Improving a nanobody against a mycobacterial thioesterase

The target is a thioesterase from Mycobacterium ahvazicum, and the chain shown may be only one domain of the protein. The site combines a helical stretch near the N-terminus, where aspartates lie among nonpolar side chains, with neighboring beta strands. The binder is a 118-residue nanobody, numbered sequentially along its chain.

Target sequence: MNVVHYLDFGSDAADALVRRIGVDETYRAKRRLGLFTAEHHLRYYSELIKDDTVDVYARVLQRSAKVVHLMSFTVDRHRQRLSGTLEIVLVHVDLVRRRPEAIPADIAAGLDEHIGSSSRLGWVAPICGAMGVRP

Starting nanobody: QVKLEESGGGLVQAGGSLRLSCAASGRTFKFSLLGWFRQTPGKERELVAAIIGAFGLAHYADSVKGRFTISRDNAKSTVYLQMNSLKPEDTAVYYCAARQLKKRDFYWGPGTQVTVSS

Predicted starting complex, target first:
């Protein structure tokens, strides 16, 4: 059951992130474009027990013309430790032609701003950097 | 009430193939998970394969990777499990499972027996 919880938490956080950038139900319905998982890699370092409270964060690591590379981080709130990561590679797809399709300029700009904003802060979230998590 | 109904189980020789289907009926919900678990006597149910989240993330147990393929037809609220290169170790009751968005509890089907003879 823990595998399913980590996948669900991580996927939900990634979805929330791309929705804020503009890839939501309206994007799918009106522009007929979407994002689909090509690859994922789950790591978890501890079991979550019933009633554990977690915080889940997502970040855009990088992108290409047709691909978005995300990572979500599941943090055990009580222990203040990283408990799992979900790395996701998403392909941008034309829903009518069912083929990979270049990310539109407005969405690409939003992704790039998110990547740039994170880099410019000079930040290390105490949880993300301290754990030494590898890809 | 959501009702899940499996089909496609049965007896097959080792090396053979089966295709399981699971139809969801009743209330129309957006499921955050549709997938398959299996159970042998005396053991807990284990995840076999599931489609999770808005991006169609497909996850497989290590023991079935490369042999099983999960897919879904959203228009029919149906999930499929294509099972190739079957082994006697795959013998189990296979359960369809669904989880509603933002809920923790699973809906379960009654299960379908898959028996792989050597």
């Amino acid at each position: 059951m823990n595998v399913v919880h980590y996948l669900d938490f991580g996927s939900d956080a990634a979805d929330a992130l791309v929705r804020r950038i503009g890839v939501d139900e309206t994007y799918r319905a009106k522009r007929r474009l979407g994002l689909f998982t090509a690859e994922h890699h789950l790591r978890y370092y501890s079991e979550l027990i019933k009633d554990d409270t977690v915080d889940v964060y997502a970040r855009v690591l990088q992108r290409s013309a047709k691909v978005v590379h995300l990572m979500s981080f599941t943090v055990d709130r009580h222990r203040q430790r990283l408990s799992g990561t979900l790395e996701i590679v998403l392909v941008h797809v034309d829903l009518v032609r069912r083929r990979p399709e270049a990310i539109p300029a407005d969405i690409a700009a939003g992704l790039d701003e998110h990547i740039g904003s994170s880099s410019r802060l000079g930040w290390v979230a105490p949880i993300c950097g301290a754990m030494g998590v590898r890809p | 009430q959501v009702k899940l109904e499996e089909s496609g189980g049965g007896l097959v020789q080792a090396g053979g193939s089966l295709r399981l289907s699971c139809a969801a009926s009743g209330r129309t919900f957006k499921f955050s998970l549709l997938g398959w678990f299996r159970q042998t006597p005396g053991k807990e149910r284990e995840l076999v394969a599931a489609i999770i989240g808005a991006f169609g993330l497909a996850h497989y147990a290590d023991s079935v990777k490369g042999r099983f393929t999960i897919s879904r037809d959203n228009a029919k609220s149906t999930v499929y499990l294509q099972m190739n290169s079957l082994k006697p170790e795959d013998t189990a009751v296979y359960y369809c499972a669904a989880r509603q968005l933002k809920k923790r509890d699973f809906y379960w089907g009654p299960g379908t027996q898959v028996t792989v003879s050597s």

Every structure here is a model, and every verdict on binding is a prediction drawn from the modeled interface, with nothing measured.

At the start, the nanobody's CDR2 loop lies across the target's helix and strands, its framework and CDR1 meet the N-terminal end, and Arg99 in its CDR3 pairs with target Asp8. Each mutant is built on the current lead, the best design so far, and compared with it.

The first mutant combines S32H, L33Y and L57N, and is predicted to be very harmful. In the lead, binder Ser32 grazes target Asp8, Leu33 rests on target Val4, and Leu57 lies against target Thr37 and His40. The mutant cannot be placed reliably, so its contacts are unknown. Crowding in CDR1 or the loss of a nonpolar side chain in CDR2 could be responsible.

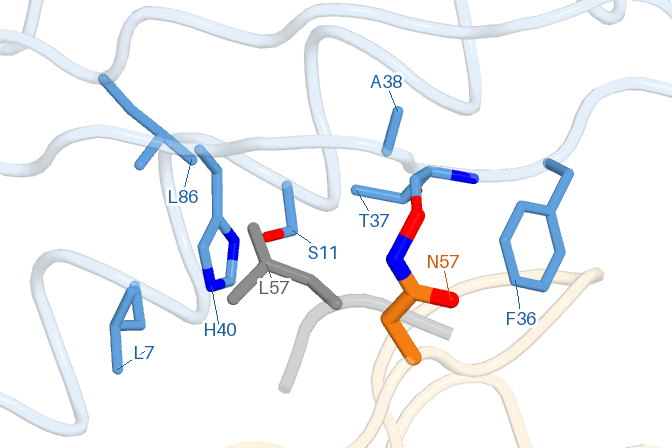
L57N near target Leu7, Thr37 and His40, with the old side chain gray, the new one orange and target residues blue. Dashes in these pictures mark polar contacts in a single prediction; the text counts only contacts that most of the models share.

K30N, I52K, F55L and L57I together are also predicted to do great harm, and give no dependable model of the complex. Binder Lys30 only brushes target Glu25, but the other positions form much of the CDR2 surface. Ile52 covers target Leu7 and Asp8, while Phe55 nestles among target Ala14, Asp15, Val18, Leu35 and Leu90. A lysine beside Leu7 may be costly, since charged groups resist leaving water.

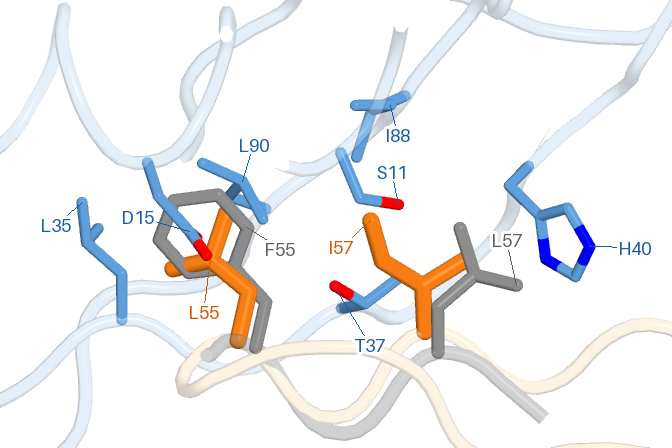
F55L and L57I with target Asp15, Leu35, Thr37, His40 and Leu90.

For K30R, A54V and L57F, the prediction is again strongly harmful. Binder Ala54 sits against target Asp15, and both it and Leu57 become bulkier. A poor fit is plausible, but with no trustworthy pose the cause stays open.

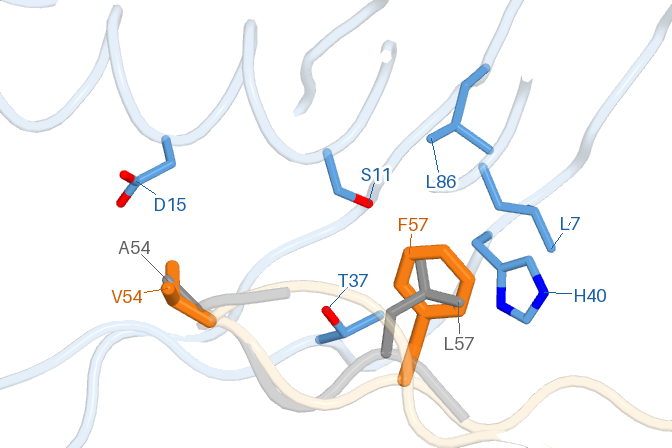
L57F and A54V with target Leu7, Asp15, Thr37 and His40.

The combination of F55M, L101R and K102G is predicted to be helpful, and becomes the current lead. Binder Met55 keeps the phenylalanine's neighbors and its backbone hydrogen bonding to target Thr37. Leu101 had no lasting partner, whereas Arg101 forms salt bridges with target Asp12 and Asp15. Position 102 stays clear of the target. Elsewhere, binder Arg104 reaches target Lys50, and Ala54 eases away from target Asp15. Matching a positive charge to the acidic helix is an attractive explanation, although the substitutions are not tested separately.

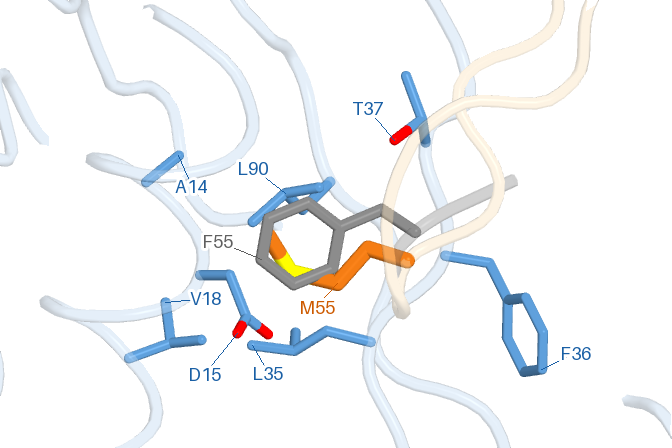
F55M among target Ala14, Asp15, Val18, Leu35, Thr37 and Leu90.

I52H, L57H, A58Y and R101K make a mutant predicted to be severely harmful, with no reliable pose. The histidines put polar rings where binder Ile52 touches target Leu7 and where Leu57 touches target Thr37, His40 and Leu86. Tyrosine adds bulk near target His40, and lysine keeps the charge at 101 but changes its hydrogen-bonding geometry. Any of these could contribute.

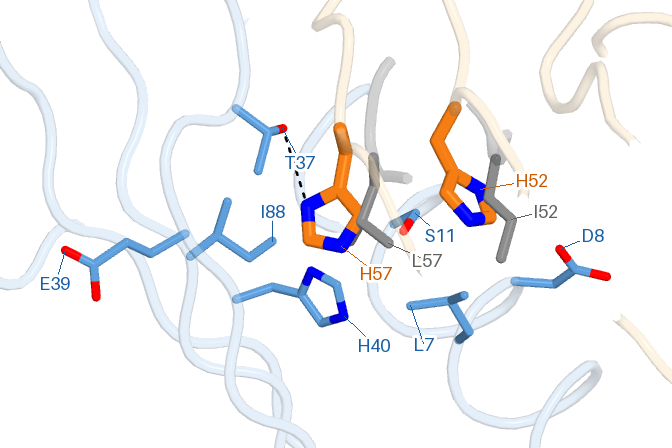
L57H and I52H with target Leu7, Asp8, Thr37 and His40.

Introducing A54G, A58V and F106E is predicted to be harmful. Binder positions 54 and 58 touch the target only lightly before and after. Phe106 lay against target Val4, whereas Glu106 finds no stable partner, and a negative charge may be unwelcome so near the target's aspartates. Binder Met55 also loses contact with target Leu35, and Arg104 no longer leans on target Lys50.

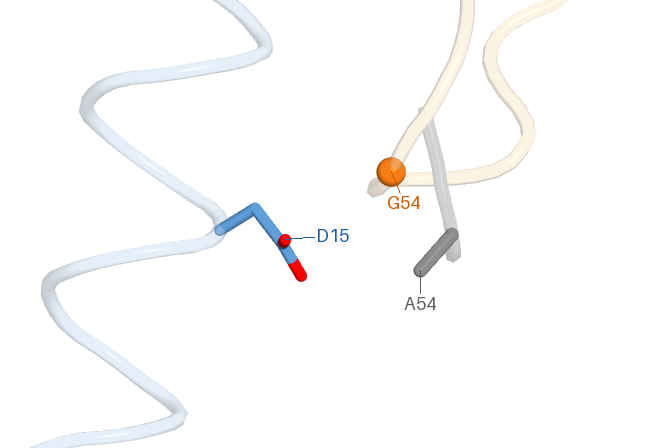
A54G beside target Asp15.

A strongly harmful effect is predicted for S32Q, I52P and R104L. Binder Gln32 lacks the hydrogen bond that Ser32 makes to target Asp8 in the lead, and Leu104 gives up the arginine's hold on target Lys50. Pro52 still touches target Leu7, but Met55 loses target Leu35 and its backbone bonding to Thr37. Proline restricts the backbone and may distort CDR2. Closer contacts from binder Leu33 and Ala54 to the helix apparently do not compensate.

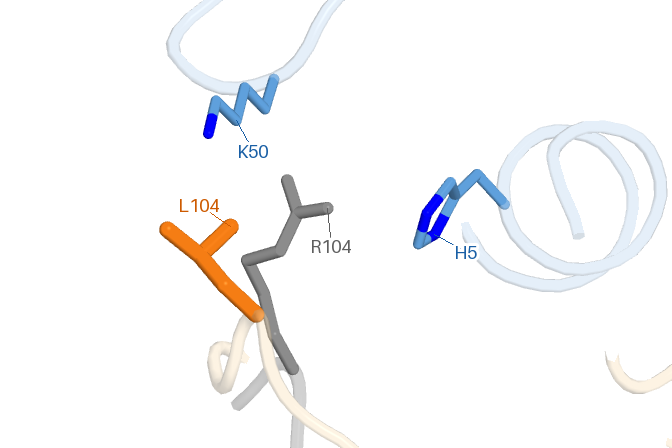
R104L with target His5 and Lys50.

The mutant carrying K30S, I52D, G56E and R104G is predicted to be very harmful too, and its position on the target is uncertain. It removes the side chains that tie binder Lys30 to target Glu25 and Arg104 to target Lys50, and adds acids near target Leu7 and Thr37. Every change makes the nanobody more negative, which probably suits this acidic site poorly.

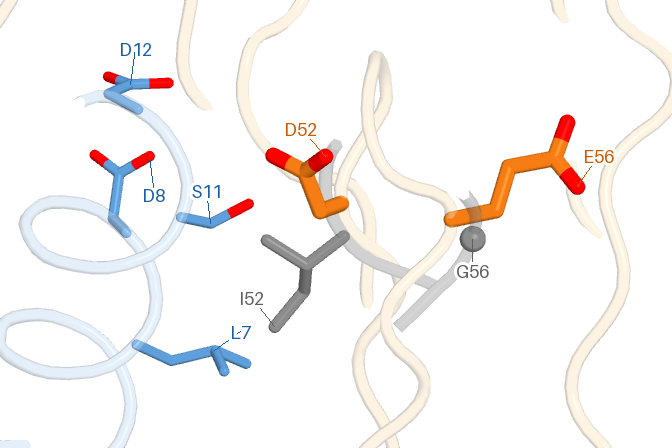
I52D and G56E with target Leu7, Asp8, Ser11 and Asp12.

F106M alone is predicted to be harmless, though no improvement, so the lead stands. Methionine does not maintain the phenylalanine's contact with target Val4. Binder Arg101 also loses its salt bridge to target Asp12, and Arg104 its close fit against target Lys50. These contacts seem dispensable in this setting.

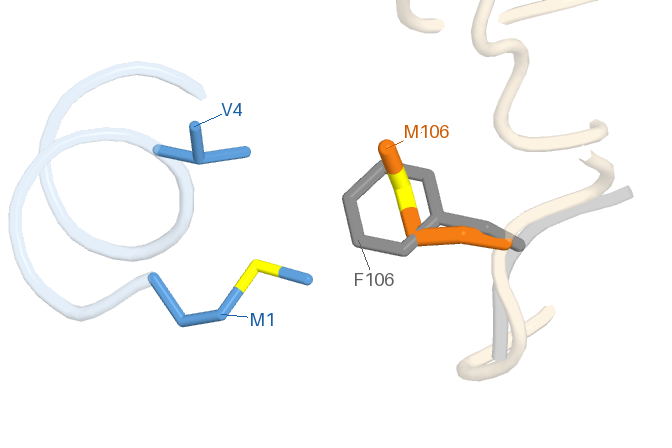
F106M with target Met1 and Val4.

The single substitution I52Y is predicted to be helpful and is carried forward. In the lead, isoleucine contacts only target Leu7, while tyrosine spans target Val4, Leu7 and Asp8. Its broad ring and polar tip seem well matched to a helix face that mixes nonpolar and acidic groups. Binder Ala54 gains a backbone hydrogen bond to target Asp15, and Arg101 settles against target Asp12. Binder Arg104 trades its snug contact with target Lys50 for a hydrogen bond to the backbone of target Asp52.

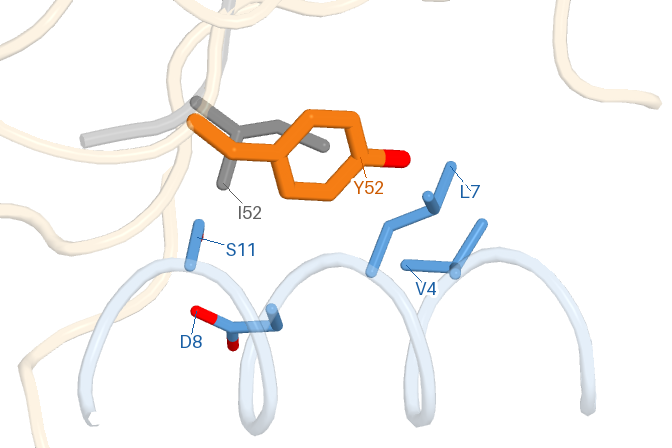
I52Y with target Val4, Leu7, Asp8 and Ser11.

G53S is predicted to be very harmful. Glycine lightly touches target Ser11 and Asp15, and serine only Ser11, so the local contacts explain little. The wider changes suggest that CDR2 shifts: binder Tyr52 loses target Val4, Ala54 its bond to target Asp15, and Leu57 its contact with target Leu86. Framework Phe37 picks up target Val4.

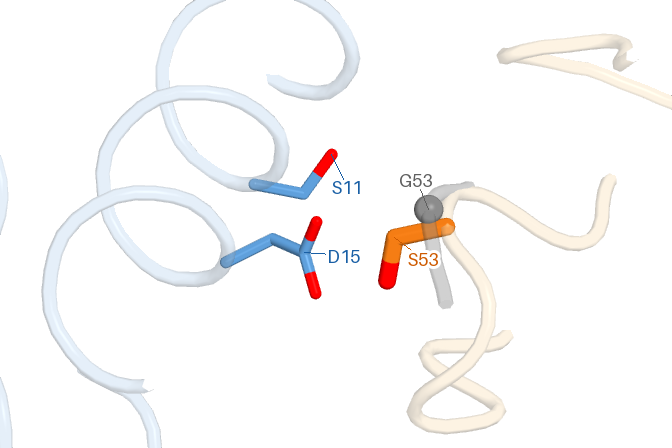
G53S with target Ser11 and Asp15.

Changing Y52R, H59S and R101Y at once is predicted to cause major harm, and no credible pose emerges. Besides replacing Tyr52, this removes binder His59, which touches target Val3 and Leu7 and hydrogen bonds to target His40, and ends the pairing of Arg101 with target Asp12. The loss cannot be divided among them.

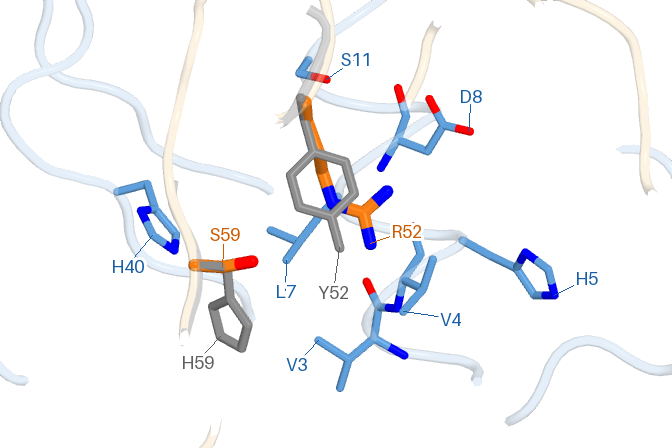
Y52R and H59S, overlaid on the lead's pose, with target Val3, Val4, Leu7, Asp8 and His40.

With G56A, L57F, A58G and R101L, the predicted effect is also very harmful, and the complex cannot be modeled with confidence. Binder Gly56 and Ala58 only skim the strands, but Leu57 now fits against target Thr37, His40, Leu86 and Ile88, where a rigid ring may sit badly. Leucine at 101 also cannot form a salt bridge with target Asp12.

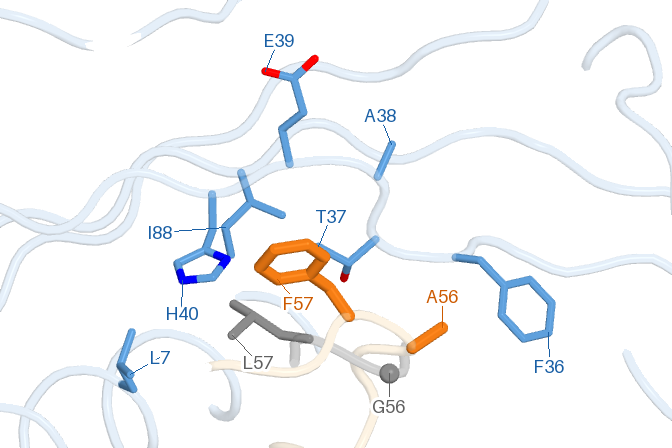
L57F and G56A, overlaid on the lead's pose, with target Thr37, His40 and Ile88.

M55L is predicted to be harmless, with no gain to justify keeping it. Leucine retains target Ala14, Asp15, Leu35 and Leu90 and the backbone bonding to Thr37. It loses target Val18, and binder Ala54 loses its bond to target Asp15. The pocket appears to accept more than one nonpolar shape.

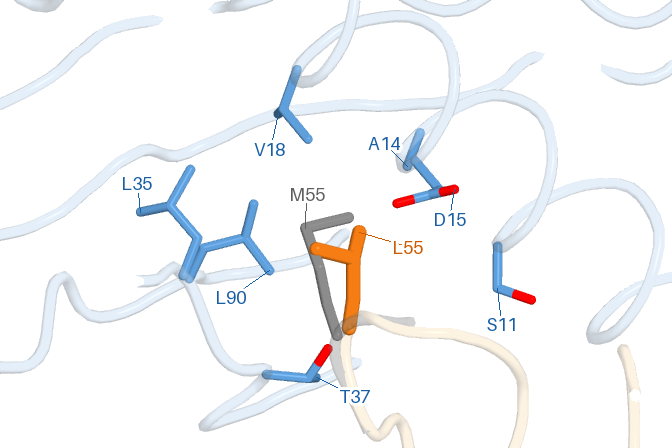
M55L among target Ala14, Asp15, Val18, Leu35, Thr37 and Leu90.

On its own, F106R is predicted to be harmful. Arginine exchanges the phenylalanine's contacts with target Met1 and Val4 for a salt bridge to target Asp8. Binder Tyr52 moves from target Val4 toward Ser11 as Phe37 takes up Val4, and hydrogen bonds from binder Ala54 to target Asp15 and from Arg99 to target His5 disappear. A new salt bridge need not repay the rearrangement that comes with it.

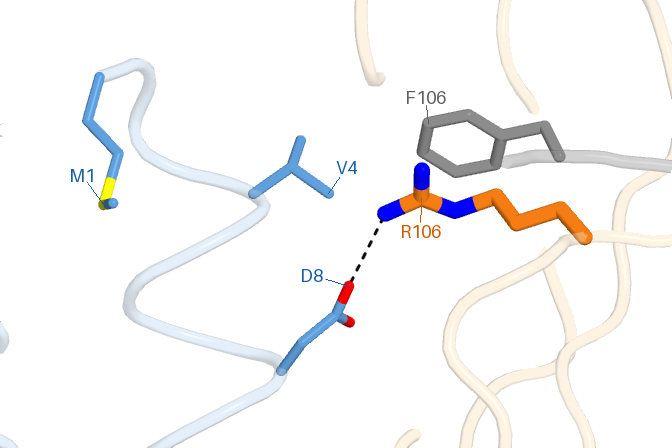
F106R with target Met1, Val4 and Asp8.

A54L is predicted to be harmless but no better, and the lead keeps alanine. Both residues hydrogen bond to target Asp15 through the backbone, and the larger side chain finds no additional partner.

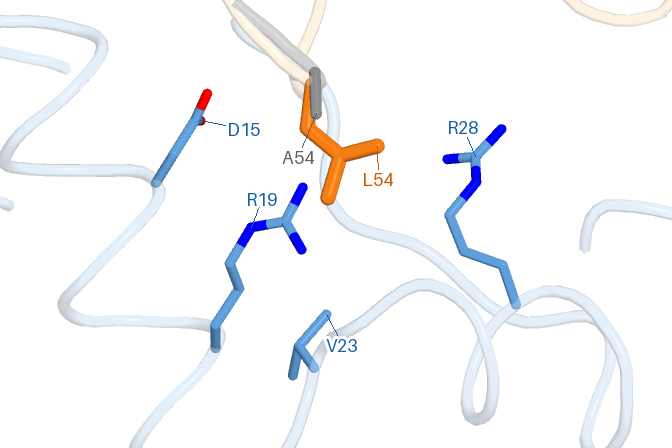
A54L with target Asp15, Arg19, Val23 and Arg28.

Taken together, L33M, G53E, A54S and F106R are predicted to be helpful, and this mutant takes over as the current lead. Binder Met33, like leucine, only grazes target Val4 and Asp8, and Glu53 has no persistent contact. Ser54 rests against target Asp15 and hydrogen bonds to it, a natural role for a small hydroxyl side chain. Arg106 pairs with target Asp8 and this time also touches Val4. Binder Tyr52 gains a hydrogen bond to target Asp8 and contact with Ser11, and Phe37 meets target Val4, while Lys30 and Ser32 lose their links to target Glu25 and Asp8.

No single substitution can take the credit. F106R and a different replacement of Gly53 were each predicted to be harmful alone, so their surroundings probably matter, and the contacts do not explain why glutamate is tolerated.

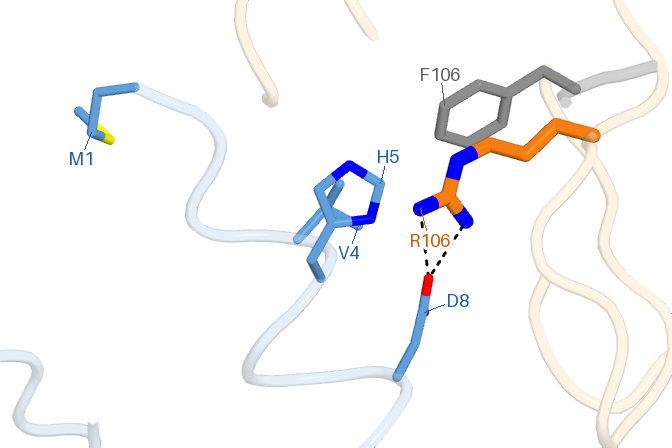
F106R with target Met1, Val4, His5 and Asp8.

Repeating M55L in this background is again predicted to be harmless, and methionine stays. Leucine keeps target Ala14, Leu90 and the backbone bonding to Thr37, and loses contact with Asp15 at no evident cost.

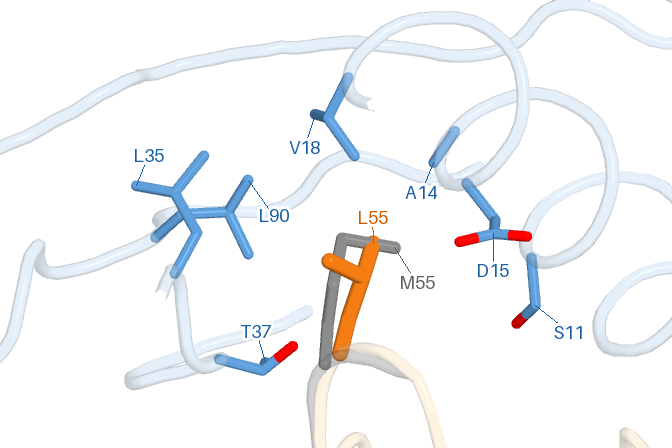
M55L with target Ala14, Asp15, Thr37 and Leu90.

The best design overall carries L33M, I52Y, G53E, A54S, F55M, L101R, K102G and F106R. Its interface is modeled with confidence, and it is predicted to bind far better than the starting nanobody.

Final nanobody: QVKLEESGGGLVQAGGSLRLSCAASGRTFKFSMLGWFRQTPGKERELVAAIYESMGLAHYADSVKGRFTISRDNAKSTVYLQMNSLKPEDTAVYYCAARQRGKRDRYWGPGTQVTVSS

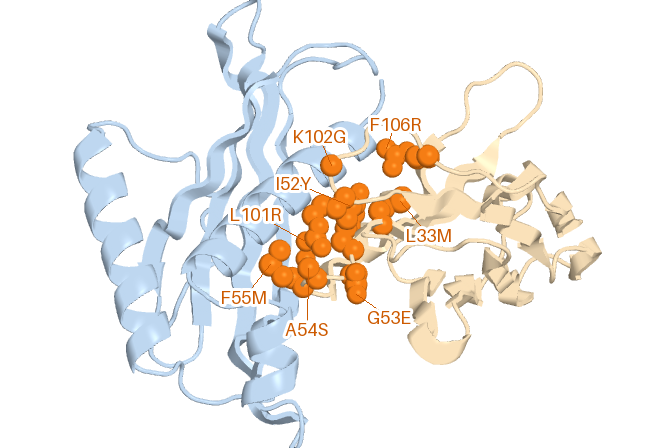
The final complex, with the target pale blue, the nanobody pale orange and side chains that differ from the start as orange spheres.

The predictions favor a binder whose CDR2 bridges the target's helix and strands. They favor tyrosine at binder position 52, over target Leu7, Asp8 and Ser11, and methionine or leucine at 55, beside target Ala14 and Leu90, with its backbone bonded to Thr37. Binder Leu57 against the strands and His59 bonded to target His40 persist throughout. Every mutant replacing them fares much worse, though always with other changes. Position 54 accepts alanine or leucine, and holds a serine facing target Asp15 in the best design.

Around that core, the models favor positive charge facing target Asp8, Asp12 and Asp15, supplied by binder Arg99, Arg101 and, in the right context, Arg106. Binder Arg104 bonds to the backbone of target Lys50 and Asp52, while framework Phe37 and Leu47 cover target Val4. The predictions argue against charged residues or proline at binder position 52, polar or aromatic replacements at 57, changes that strip positive charge from CDR3, and G53S or F106R made in isolation.